# Side-chain swaps in a nanobody against an Alistipes thioesterase

The target is a thioesterase from *Alistipes*.

Target sequence: MARTLTTSIQKRFSDIDPFQHVNNVSQQMYFDVGKMEYYEKILGADALLGDLRIVTVSTSTSYLGQVRMTDPVRITTTCERIGTKSLTLFQQMLVGEEVRSESRSVMVVFDFPNQCSRPVPDEWRRRLLAE

Starting nanobody, numbered sequentially along the chain: QVQLVESGGGLVQAGGSLRLSCGASGTIFVVFPMGWYRQASGKQRELVASILRFGTIKYADSVKGRFTISRDNAKNTVYLQMNSLKPEDTAVYYCKAEVSTGYSTLAYWGQGTQVTVSS

This is the structural model for those sequences.
């Protein structure tokens, strides 16, 4: 089964309304933090230093409950599907044990110098599936 | 815009140490990655060390065990501690930061600081 990573969110007042609710845009930013840690920790530095990068094609998010700026937020990230050139990340936004939002993102492996999609490298596939 | 300013270069004896610093200024930014490259006379610019947002570090094989990269987020500063310096470490050292725009990456480079290691 694919590896799951839990990311603790450090909030910044300059980017977010700190005192009422975490709006949908800010929640997407938190999900993105989770994705970045997932790539760094699961795939390693070459996924972030090399020519092949992972880019978002689409995202679908369900907002299941409110998140206050004072809530301690954790993001879980797992790879629920790996295609030839793509992968689907499933993420949950947690406050305590409660799921407040869920998100699925379809990502593609993109070759920035050549401006085209590429197959998921075998090493990345192995790391995404390892337990 | 991100501006990178290096300091700490100079002339040092073989076996000696230097500490380079790179201060980042400009708008608030997310850095992926931030690090040091060097270019010796007549050669291509090469990676020395890079540190990523969540602490993952990559070193060039030629500097592993001798150089240490670190980051002070409160000061927006990256450091390169260079120990056991050798004449072959002589180069201009450049600080680099990348900023992802979602559709491309933008690289920002410092002006460079000279490191000269004499025997």
């Amino acid at each position: 089964m694919a590896r799951t990573l839990t990311t603790s969110i450090q909030k910044r007042f300059s980017d977010i309304d700190p005192f009422q609710h975490v709006n949908n845009v800010s929640q997407q930013m938190y999900f993105d933090v989770g994705k970045m840690e997932y790539y760094e920790k699961i795939l390693g530095a070459d996924a972030l230093l090399g020519d092949l990068r992972i880019v978002t094609v689409s995202t679908s998010t369900s907002y299941l409950g409110q998140v206050r700026m004072t809530d301690p937020v954790r993001i879980t990230t797992t790879c629920e599907r790996i295609g030839t050139k793509s992968l689907t990340l499933f993420q949950q936004m947690l406050v305590g044990e409660e799921v407040r939002s869920e998100s699925r993102s379809v990502m593609v492996v993109f070759d920035f110098p050549n401006q085209c999609s590429r197959p998921v490298p075998d090493e990345w596939r192995r790391r995404l599936l390892a337990e | 815009q991100v501006q990178l300013v290096e300091s700490g270069g100079g002339l040092v004896q073989a076996g000696g140490s230097l500490r380079l610093s790179c201060g980042a200024s400009g708008t608030i930014f997310v850095v992926f990655p931030m690090g040091w490259y060097r270019q010796a006379s007549g050669k291509q610019r090469e990676l020395v060390a890079s540190i990523l947002r969540f602490g993952t570090i990559k070193y060039a094989d030629s500097v592993k065990g001798r150089f240490t990269i670190s980051r002070d987020n409160a000061k927006n500063t990256v450091y390169l501690q260079m120990n056991s310096l050798k004449p072959e470490d002589t180069a201009v050292y450049y600080c680099k930061a990348e900023v992802s725009t979602g559709y491309s990456t933008l690289a920002y480079w410092g002006q460079g600081t000279q490191v000269t290691v004499s025997s």

Nothing here comes from a binding experiment: every structure and outcome is a prediction.

## Step 1: Glutamate in place of Arg53

The nanobody's Arg53, in the CDR2 loop, only grazes target Val33 and Glu40. Does this variant hold on more tightly than the parent sequence, the best design so far?

Result: Seemingly not; its predicted grip loosens sharply. No reliable pose emerges. The new negative charge may be repelled by target Glu37 and Glu40.

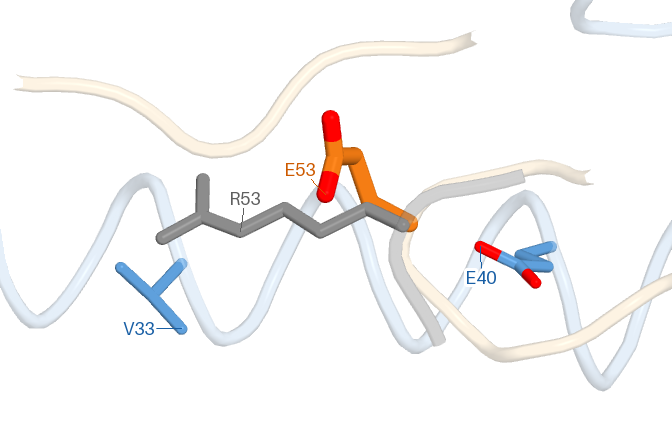
Glutamate in place of Arg53, overlaid on the parent pose by target Val33 and Glu40, with the old side chain gray, the new orange and target residues blue. The close-ups each come from a single predicted structure, whose polar contacts are dashed; the text goes by what most predictions agree on, which may be fewer bonds.

## Step 2: Leucine in place of Phe54, threonine in place of Gly55

In CDR2, Phe54 rests on target Val33, Met36, Glu37 and Glu40. It and Gly55 both make backbone hydrogen bonds to that glutamate. How is binding expected to compare?

Result: Likely much impaired. The model cannot place this variant with confidence. Threonine might strain a turn that suits flexible glycine, though the swaps cannot be separated.

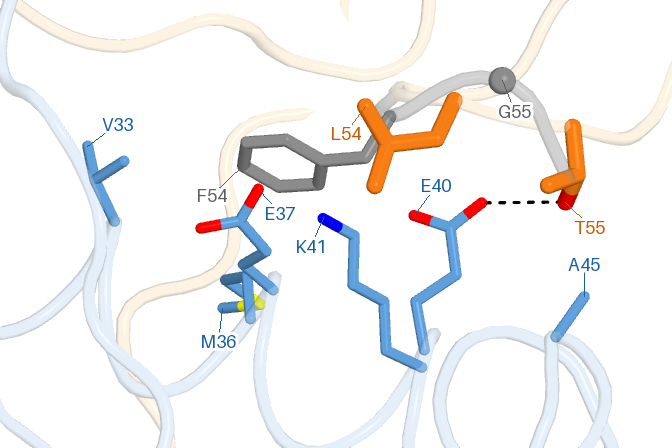
Leucine and threonine in place of Phe54 and Gly55, near target Val33, Met36, Glu37 and Glu40.

## Step 3: Isoleucine in place of Leu52

CDR2's Leu52 nestles against target Glu40, Ala45, Leu48 and Leu49. Gain, loss or wash?

Result: A large predicted loss, with no dependable pose. Isoleucine is just as greasy but branches closer to the backbone, so shape probably matters here.

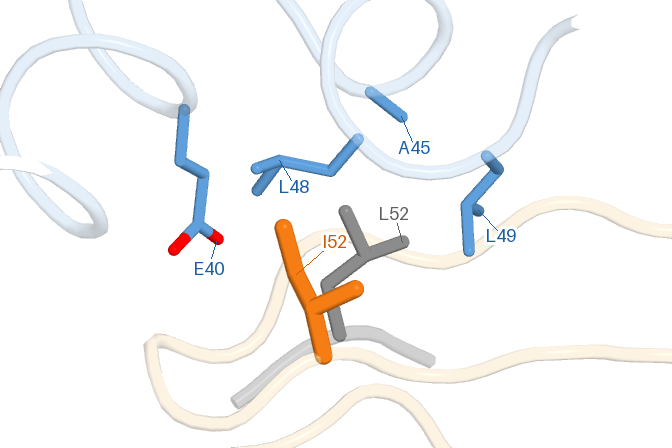
Isoleucine in place of Leu52, beside target Glu40, Ala45, Leu48 and Leu49.

## Step 4: Tyrosine in place of Ser50

Ser50, in CDR2, sits against target Leu49. Where does this variant stand?

Result: Behind the parent sequence in predicted binding. Tyrosine keeps that contact, but the nanobody's Phe54 loses target Val33. The bulky ring may nudge the loop out of position.

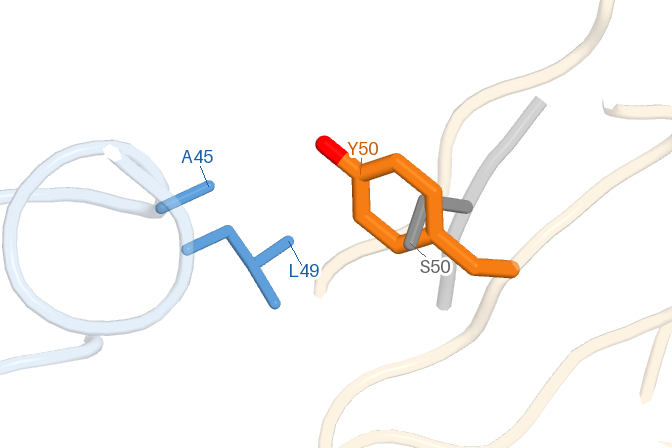
Tyrosine in place of Ser50, near target Ala45 and Leu49.

## Step 5: Phenylalanine in place of Leu52, leucine in place of Phe54

These residues cover neighboring target patches, Leu52 from Glu40 to Leu49 and Phe54 from Val33 to Glu40. Does the pair of swaps tighten the hold?

Result: Seemingly yes, in the model, and both are carried forward. Phe52 keeps leucine's partners, while Leu54 gives up target Val33 and Met36. The pose shifts, bringing nanobody Val30 onto target Val33, Phe32 onto target Leu48, and Arg53 into a salt bridge with target Glu37. That wider footprint may explain the gain.

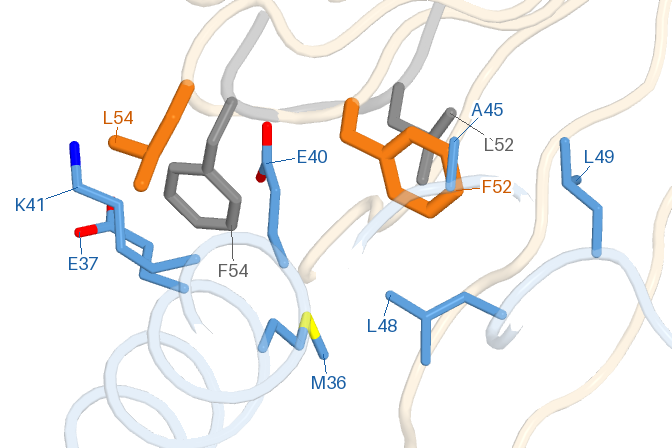
Phenylalanine and leucine in place of Leu52 and Phe54, near target Glu37, Glu40, Leu48 and Leu49.

## Step 6: Arginine in place of Leu54

Leu54 lies against target Glu37 and Glu40, with a backbone hydrogen bond to the latter. What is the expected effect on binding?

Result: Likely far weaker, with no trustworthy pose. Despite the nearby acids, this position seems to favor hydrophobic packing. Target Lys41 might also repel arginine.

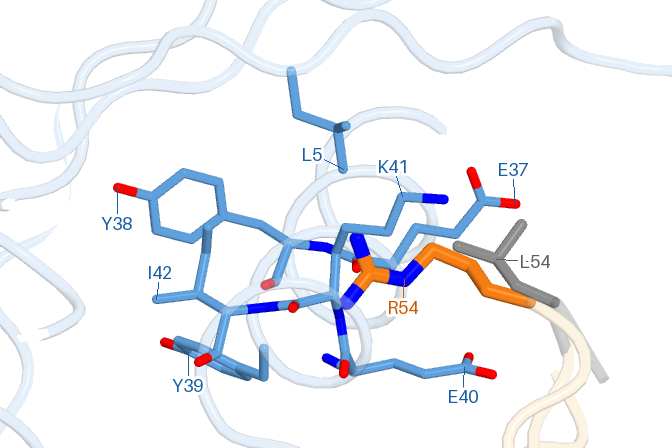
Arginine in place of Leu54, overlaid on the parent pose near target Glu37, Glu40 and Lys41.

## Step 7: Threonine in place of Ile28, tryptophan in place of Leu54, arginine in place of Tyr103, aspartate in place of Ala107

Ile28, in CDR1, brushes target Arg12 and Met29, and Leu54 leans on target Glu37 and Glu40. In CDR3, Tyr103 skims target Thr56, while Ala107 has no lasting contact. Is this a gain, a loss or a wash?

Result: A predicted gain, and all four join the parent sequence. Trp54 extends onto target Val33 and Met36, Arg103 forms backbone-to-backbone hydrogen bonding with target Thr56, and Asp107 makes a salt bridge with target Arg53. Thr28 stays peripheral.

Nanobody Thr105 also gains a hydrogen bond to target Arg53, while the nanobody's own Arg53 loses its salt bridge. Broader packing and a better anchored CDR3 could both help, but no single swap can take the credit.

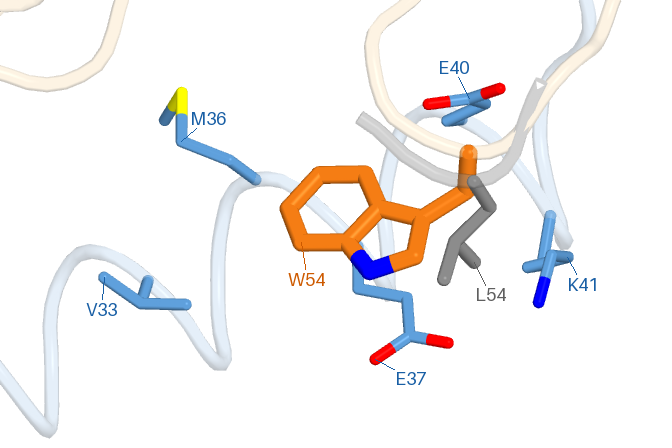
Tryptophan in place of Leu54, against target Val33, Met36, Glu37 and Glu40.

## Step 8: Aspartate in place of Arg103

Arg103 hydrogen-bonds to the backbone of Thr56, on a target strand. Where does the swap leave the design?

Result: Far behind in predicted binding. Asp103 makes no steady contact, and nanobody Arg53, Ser100 and Asp107 lose their bonds to target Glu40, Asp32 and Arg53, respectively. A short, negative side chain may sit poorly near this acid-rich surface.

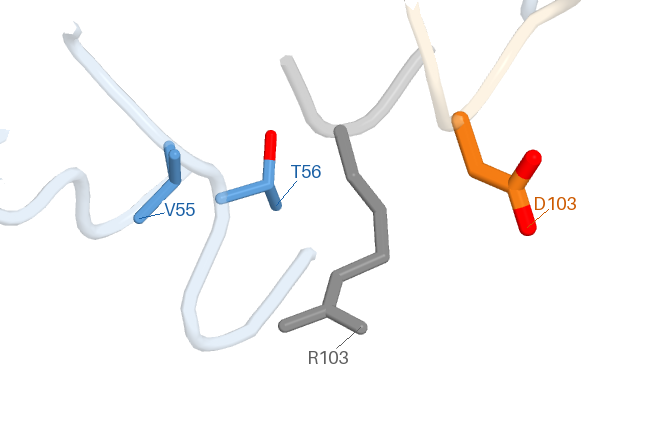
Aspartate in place of Arg103, near target Val55 and Thr56.

## Step 9: Isoleucine in place of Thr28, leucine in place of Arg53, arginine in place of Gly102, lysine in place of Arg103

Thr28 grazes target Arg12 and Met29, and CDR3's Gly102 grazes target Asp32 and Thr56. Nanobody Arg53 and Arg103 hydrogen-bond to target Glu40 and Thr56, respectively. Does the grip tighten?

Result: Seemingly not; the modelled hold is much looser. No convincing pose remains. Arginine may crowd the space at 102, but any of the four could contribute.

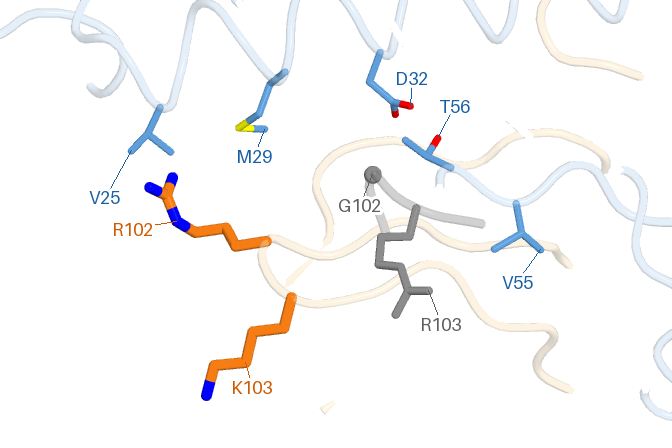
Arginine and lysine in place of Gly102 and Arg103, overlaid on the parent pose near target Asp32, Val55 and Thr56.

## Step 10: Tyrosine in place of Ser104

CDR3's Ser104 only just reaches target Ile54, Val55 and Phe112. How should binding change?

Result: Likely improved, so this becomes the parent sequence. Tyr104 settles onto target Val55 and Phe112. Its ring probably covers a hydrophobic patch that serine is too small to use.

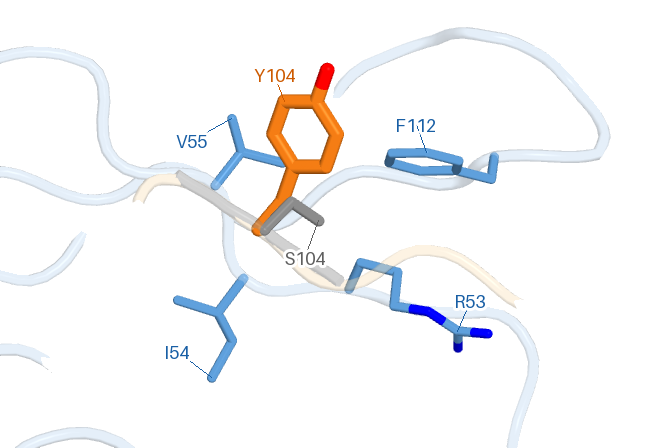
Tyrosine in place of Ser104, by target Ile54, Val55 and Phe112.

## Step 11: Leucine in place of Gly102, aspartate in place of Arg103

Gly102 lies lightly against target Asp32 and Thr56. Arg103 now rests on target Val55 and Thr56, as well as hydrogen-bonding to the latter. Gain, loss or wash?

Result: A heavy predicted loss, without a credible pose. Asp103 fares badly alone in step 8, so leucine's share is unknown.

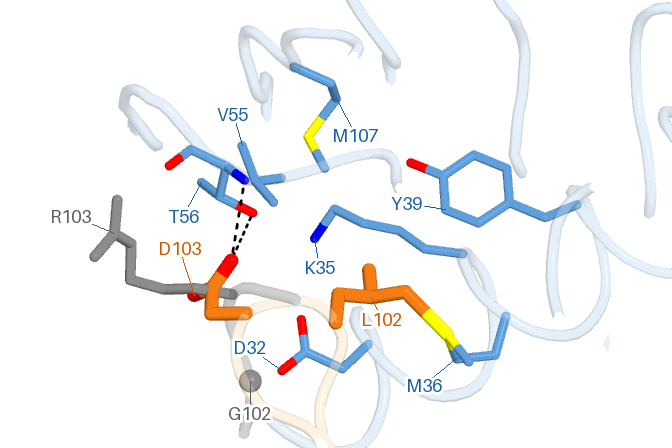
Leucine and aspartate in place of Gly102 and Arg103, near target Asp32, Val55 and Thr56.

## Step 12: Glutamine in place of Thr56

The nanobody's Thr56, in CDR2, touches target Glu40 and hydrogen-bonds to it through backbone and side chain. Where does this variant land?

Result: Far behind, by prediction, and its pose is uncertain. Glutamine can donate hydrogen bonds too, but is probably too long to mimic threonine's close-held hydroxyl.

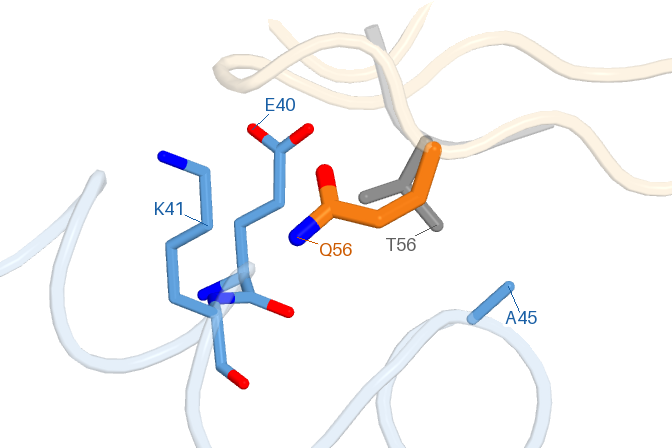
Glutamine in place of Thr56, overlaid on the parent pose near target Glu40, Lys41 and Ala45.

## Step 13: Isoleucine in place of Phe29

CDR1's Phe29 lies on target Met29. Does isoleucine give a firmer hold?

Result: Seemingly not; the computed grip slackens greatly. Ile29 finds no stable partner and the pose moves. Nanobody Val30 loses target Val33 and Met36, and Phe32 also loses Met36, suggesting that the ring helps seat the whole loop.

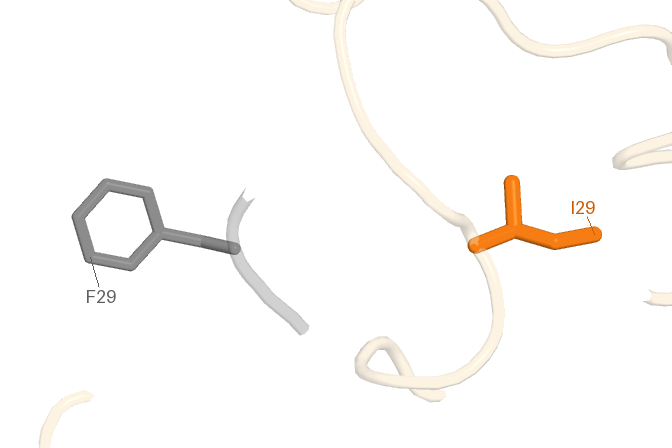
Isoleucine in place of Phe29, with the old nanobody overlaid on the new pose and no target residue near enough to draw.

## Step 14: Threonine in place of Phe52, lysine in place of Gly55, aspartate in place of Gly102, asparagine in place of Asp107

Phe52 covers target Glu40, Ala45, Leu48 and Leu49, and Gly55's backbone bonds to that glutamate. Gly102 skims target Asp32 and Thr56, while Asp107 pairs with target Arg53. What is the binding forecast?

Result: Likely much impaired, with no reliable pose. Removing a ring, two glycines and a salt-bridging charge together leaves several plausible causes.

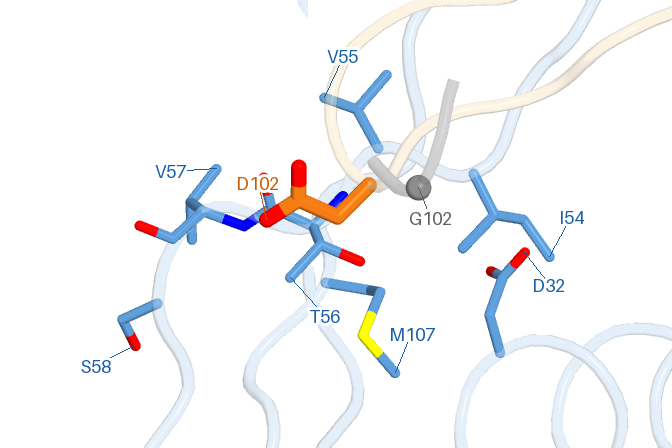
Aspartate in place of Gly102, overlaid on the parent pose near target Asp32, Val55 and Thr56.

## Step 15: Tryptophan in place of Val30, glycine in place of Ser100

CDR1's Val30 touches target Val33 and Met36, and CDR3's Ser100 hydrogen-bonds to target Asp32. Is it a gain, a loss or a wash?

Result: A large computed loss. Trp30 keeps target Val33 but trades Met36 for Met29, which nanobody Phe29 no longer touches. Gly100 has no hydroxyl to offer, and Arg103 loses a backbone bond to target Thr56. Both crowding and lost hydrogen bonds may contribute.

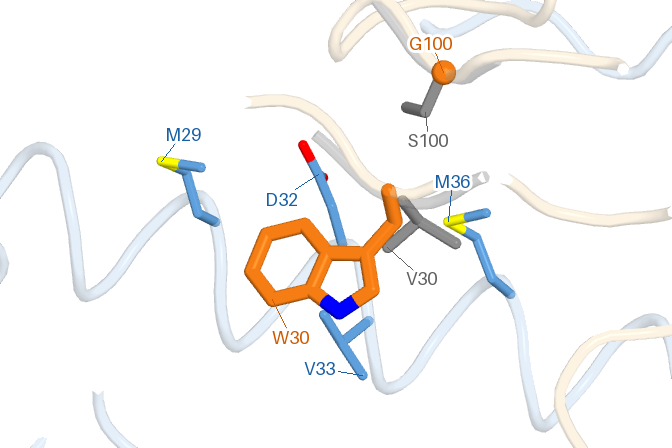
Tryptophan and glycine in place of Val30 and Ser100, near target Met29, Asp32, Val33 and Met36.

## Step 16: Isoleucine in place of Thr28, glutamine in place of Gly102, leucine in place of Tyr104, phenylalanine in place of Leu106

Tyr104 sits on target Val55 and Phe112. The others make glancing contacts: Thr28 with target Arg12 and Met29, Gly102 with target Asp32 and Thr56, and Leu106 with target Phe112. How does the variant place?

Result: Far behind in expected binding. Gln102 merely brushes target Val55 and Thr56, the other new residues make no lasting contact, and CDR1 loses packing. The missing tyrosine ring is one plausible cause among several.

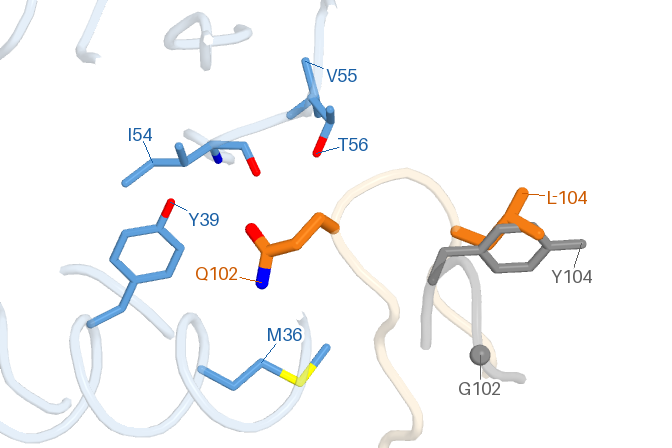
Glutamine and leucine in place of Gly102 and Tyr104, with the old nanobody overlaid on the new pose near target Ile54, Val55 and Thr56.

## Step 17: Leucine in place of Phe52

Phe52 presses on target Glu40, Ala45, Leu48 and Leu49. Does restoring the starting residue tighten the grip?

Result: Seemingly not; predicted binding falls steeply. Leucine touches the same residues, but the pose shifts. Nanobody Trp54 picks up target Lys41, while Phe29 and Val30 lose their packing. The ring at 52 may set an angle that lets CDR1 reach the target.

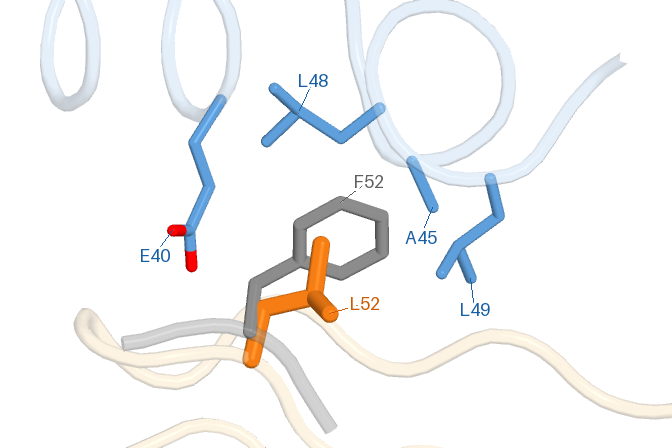
Leucine in place of Phe52, beside target Glu40, Ala45, Leu48 and Leu49.

## Step 18: Isoleucine in place of Thr28, asparagine in place of Val30, glutamate in place of Arg103, phenylalanine in place of Leu106

Val30 contacts target Val33 and Met36, and Arg103 holds target Val55 and Thr56. Thr28 grazes target Arg12 and Met29, and Leu106 grazes target Phe112. What is expected of binding?

Result: Likely much weaker. Glu103 keeps arginine's partners but loses the backbone-to-backbone bond, and the other new residues make no steady contact. The pose shifts, and nanobody Phe32 leaves target Glu40 and Leu48. Polar asparagine may suit its greasy patch poorly, though its effect is not isolated.

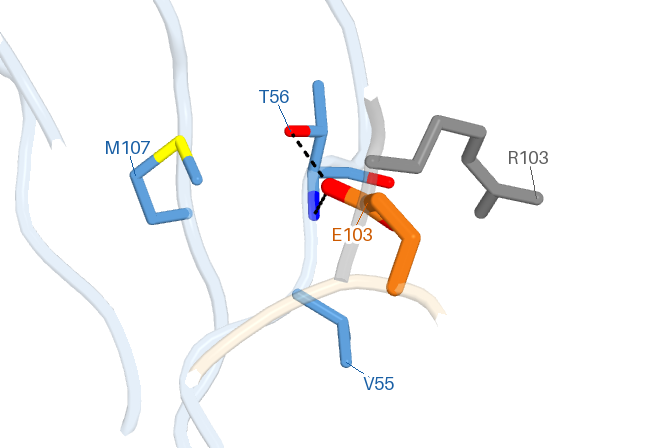
Glutamate in place of Arg103, near target Val55 and Thr56.

## The best design

The step 10 design is the overall best, with a confidently modelled interface and far better predicted binding than the start. It carries Thr28, Phe52, Trp54, Arg103, Tyr104 and Asp107.

Final sequence: QVQLVESGGGLVQAGGSLRLSCGASGTTFVVFPMGWYRQASGKQRELVASIFRWGTIKYADSVKGRFTISRDNAKNTVYLQMNSLKPEDTAVYYCKAEVSTGRYTLDYWGQGTQVTVSS

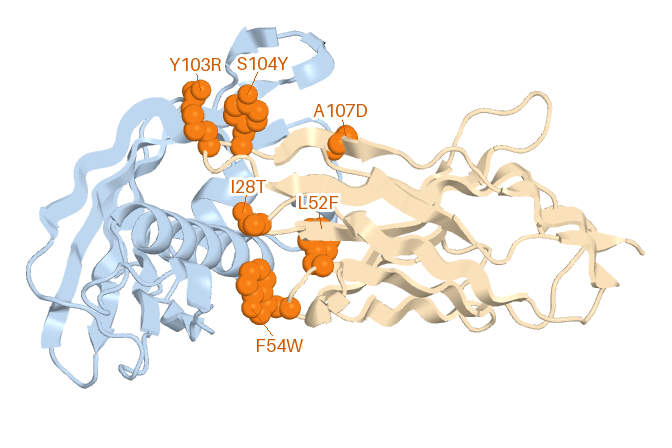
The final complex, with the target pale blue, the nanobody pale orange and changed side chains as orange spheres.

## What this target wants

The predictions favor hydrophobic cover on the target's helices. That means phenylalanine at nanobody position 52 over target Ala45, Leu48 and Leu49, and an uncharged residue such as Trp54 along target Val33 to Glu40. In CDR1, Phe29, Val30 and Phe32 extend that cover across target Met29, Val33 and Met36.

Target Glu40 is a hydrogen-bonding hub, held by the backbone of nanobody residues 53 to 56 and the hydroxyl of nanobody Thr56. In CDR3, the models favor Arg103 along target Val55 and Thr56, and an aromatic ring at 104 against target Val55 and Phe112. Nanobody Glu98 and Asp107 pair with target Arg53, Lys58 with target Asp46, and Ser100 with target Asp32.

The predictions argue against acids at nanobody positions 53 and 103, arginine at 54, tyrosine at 50, glutamine at 56, and isoleucine at 29 or 52. Keeping Gly55 and Gly102 also looks prudent, although neither is ever swapped alone.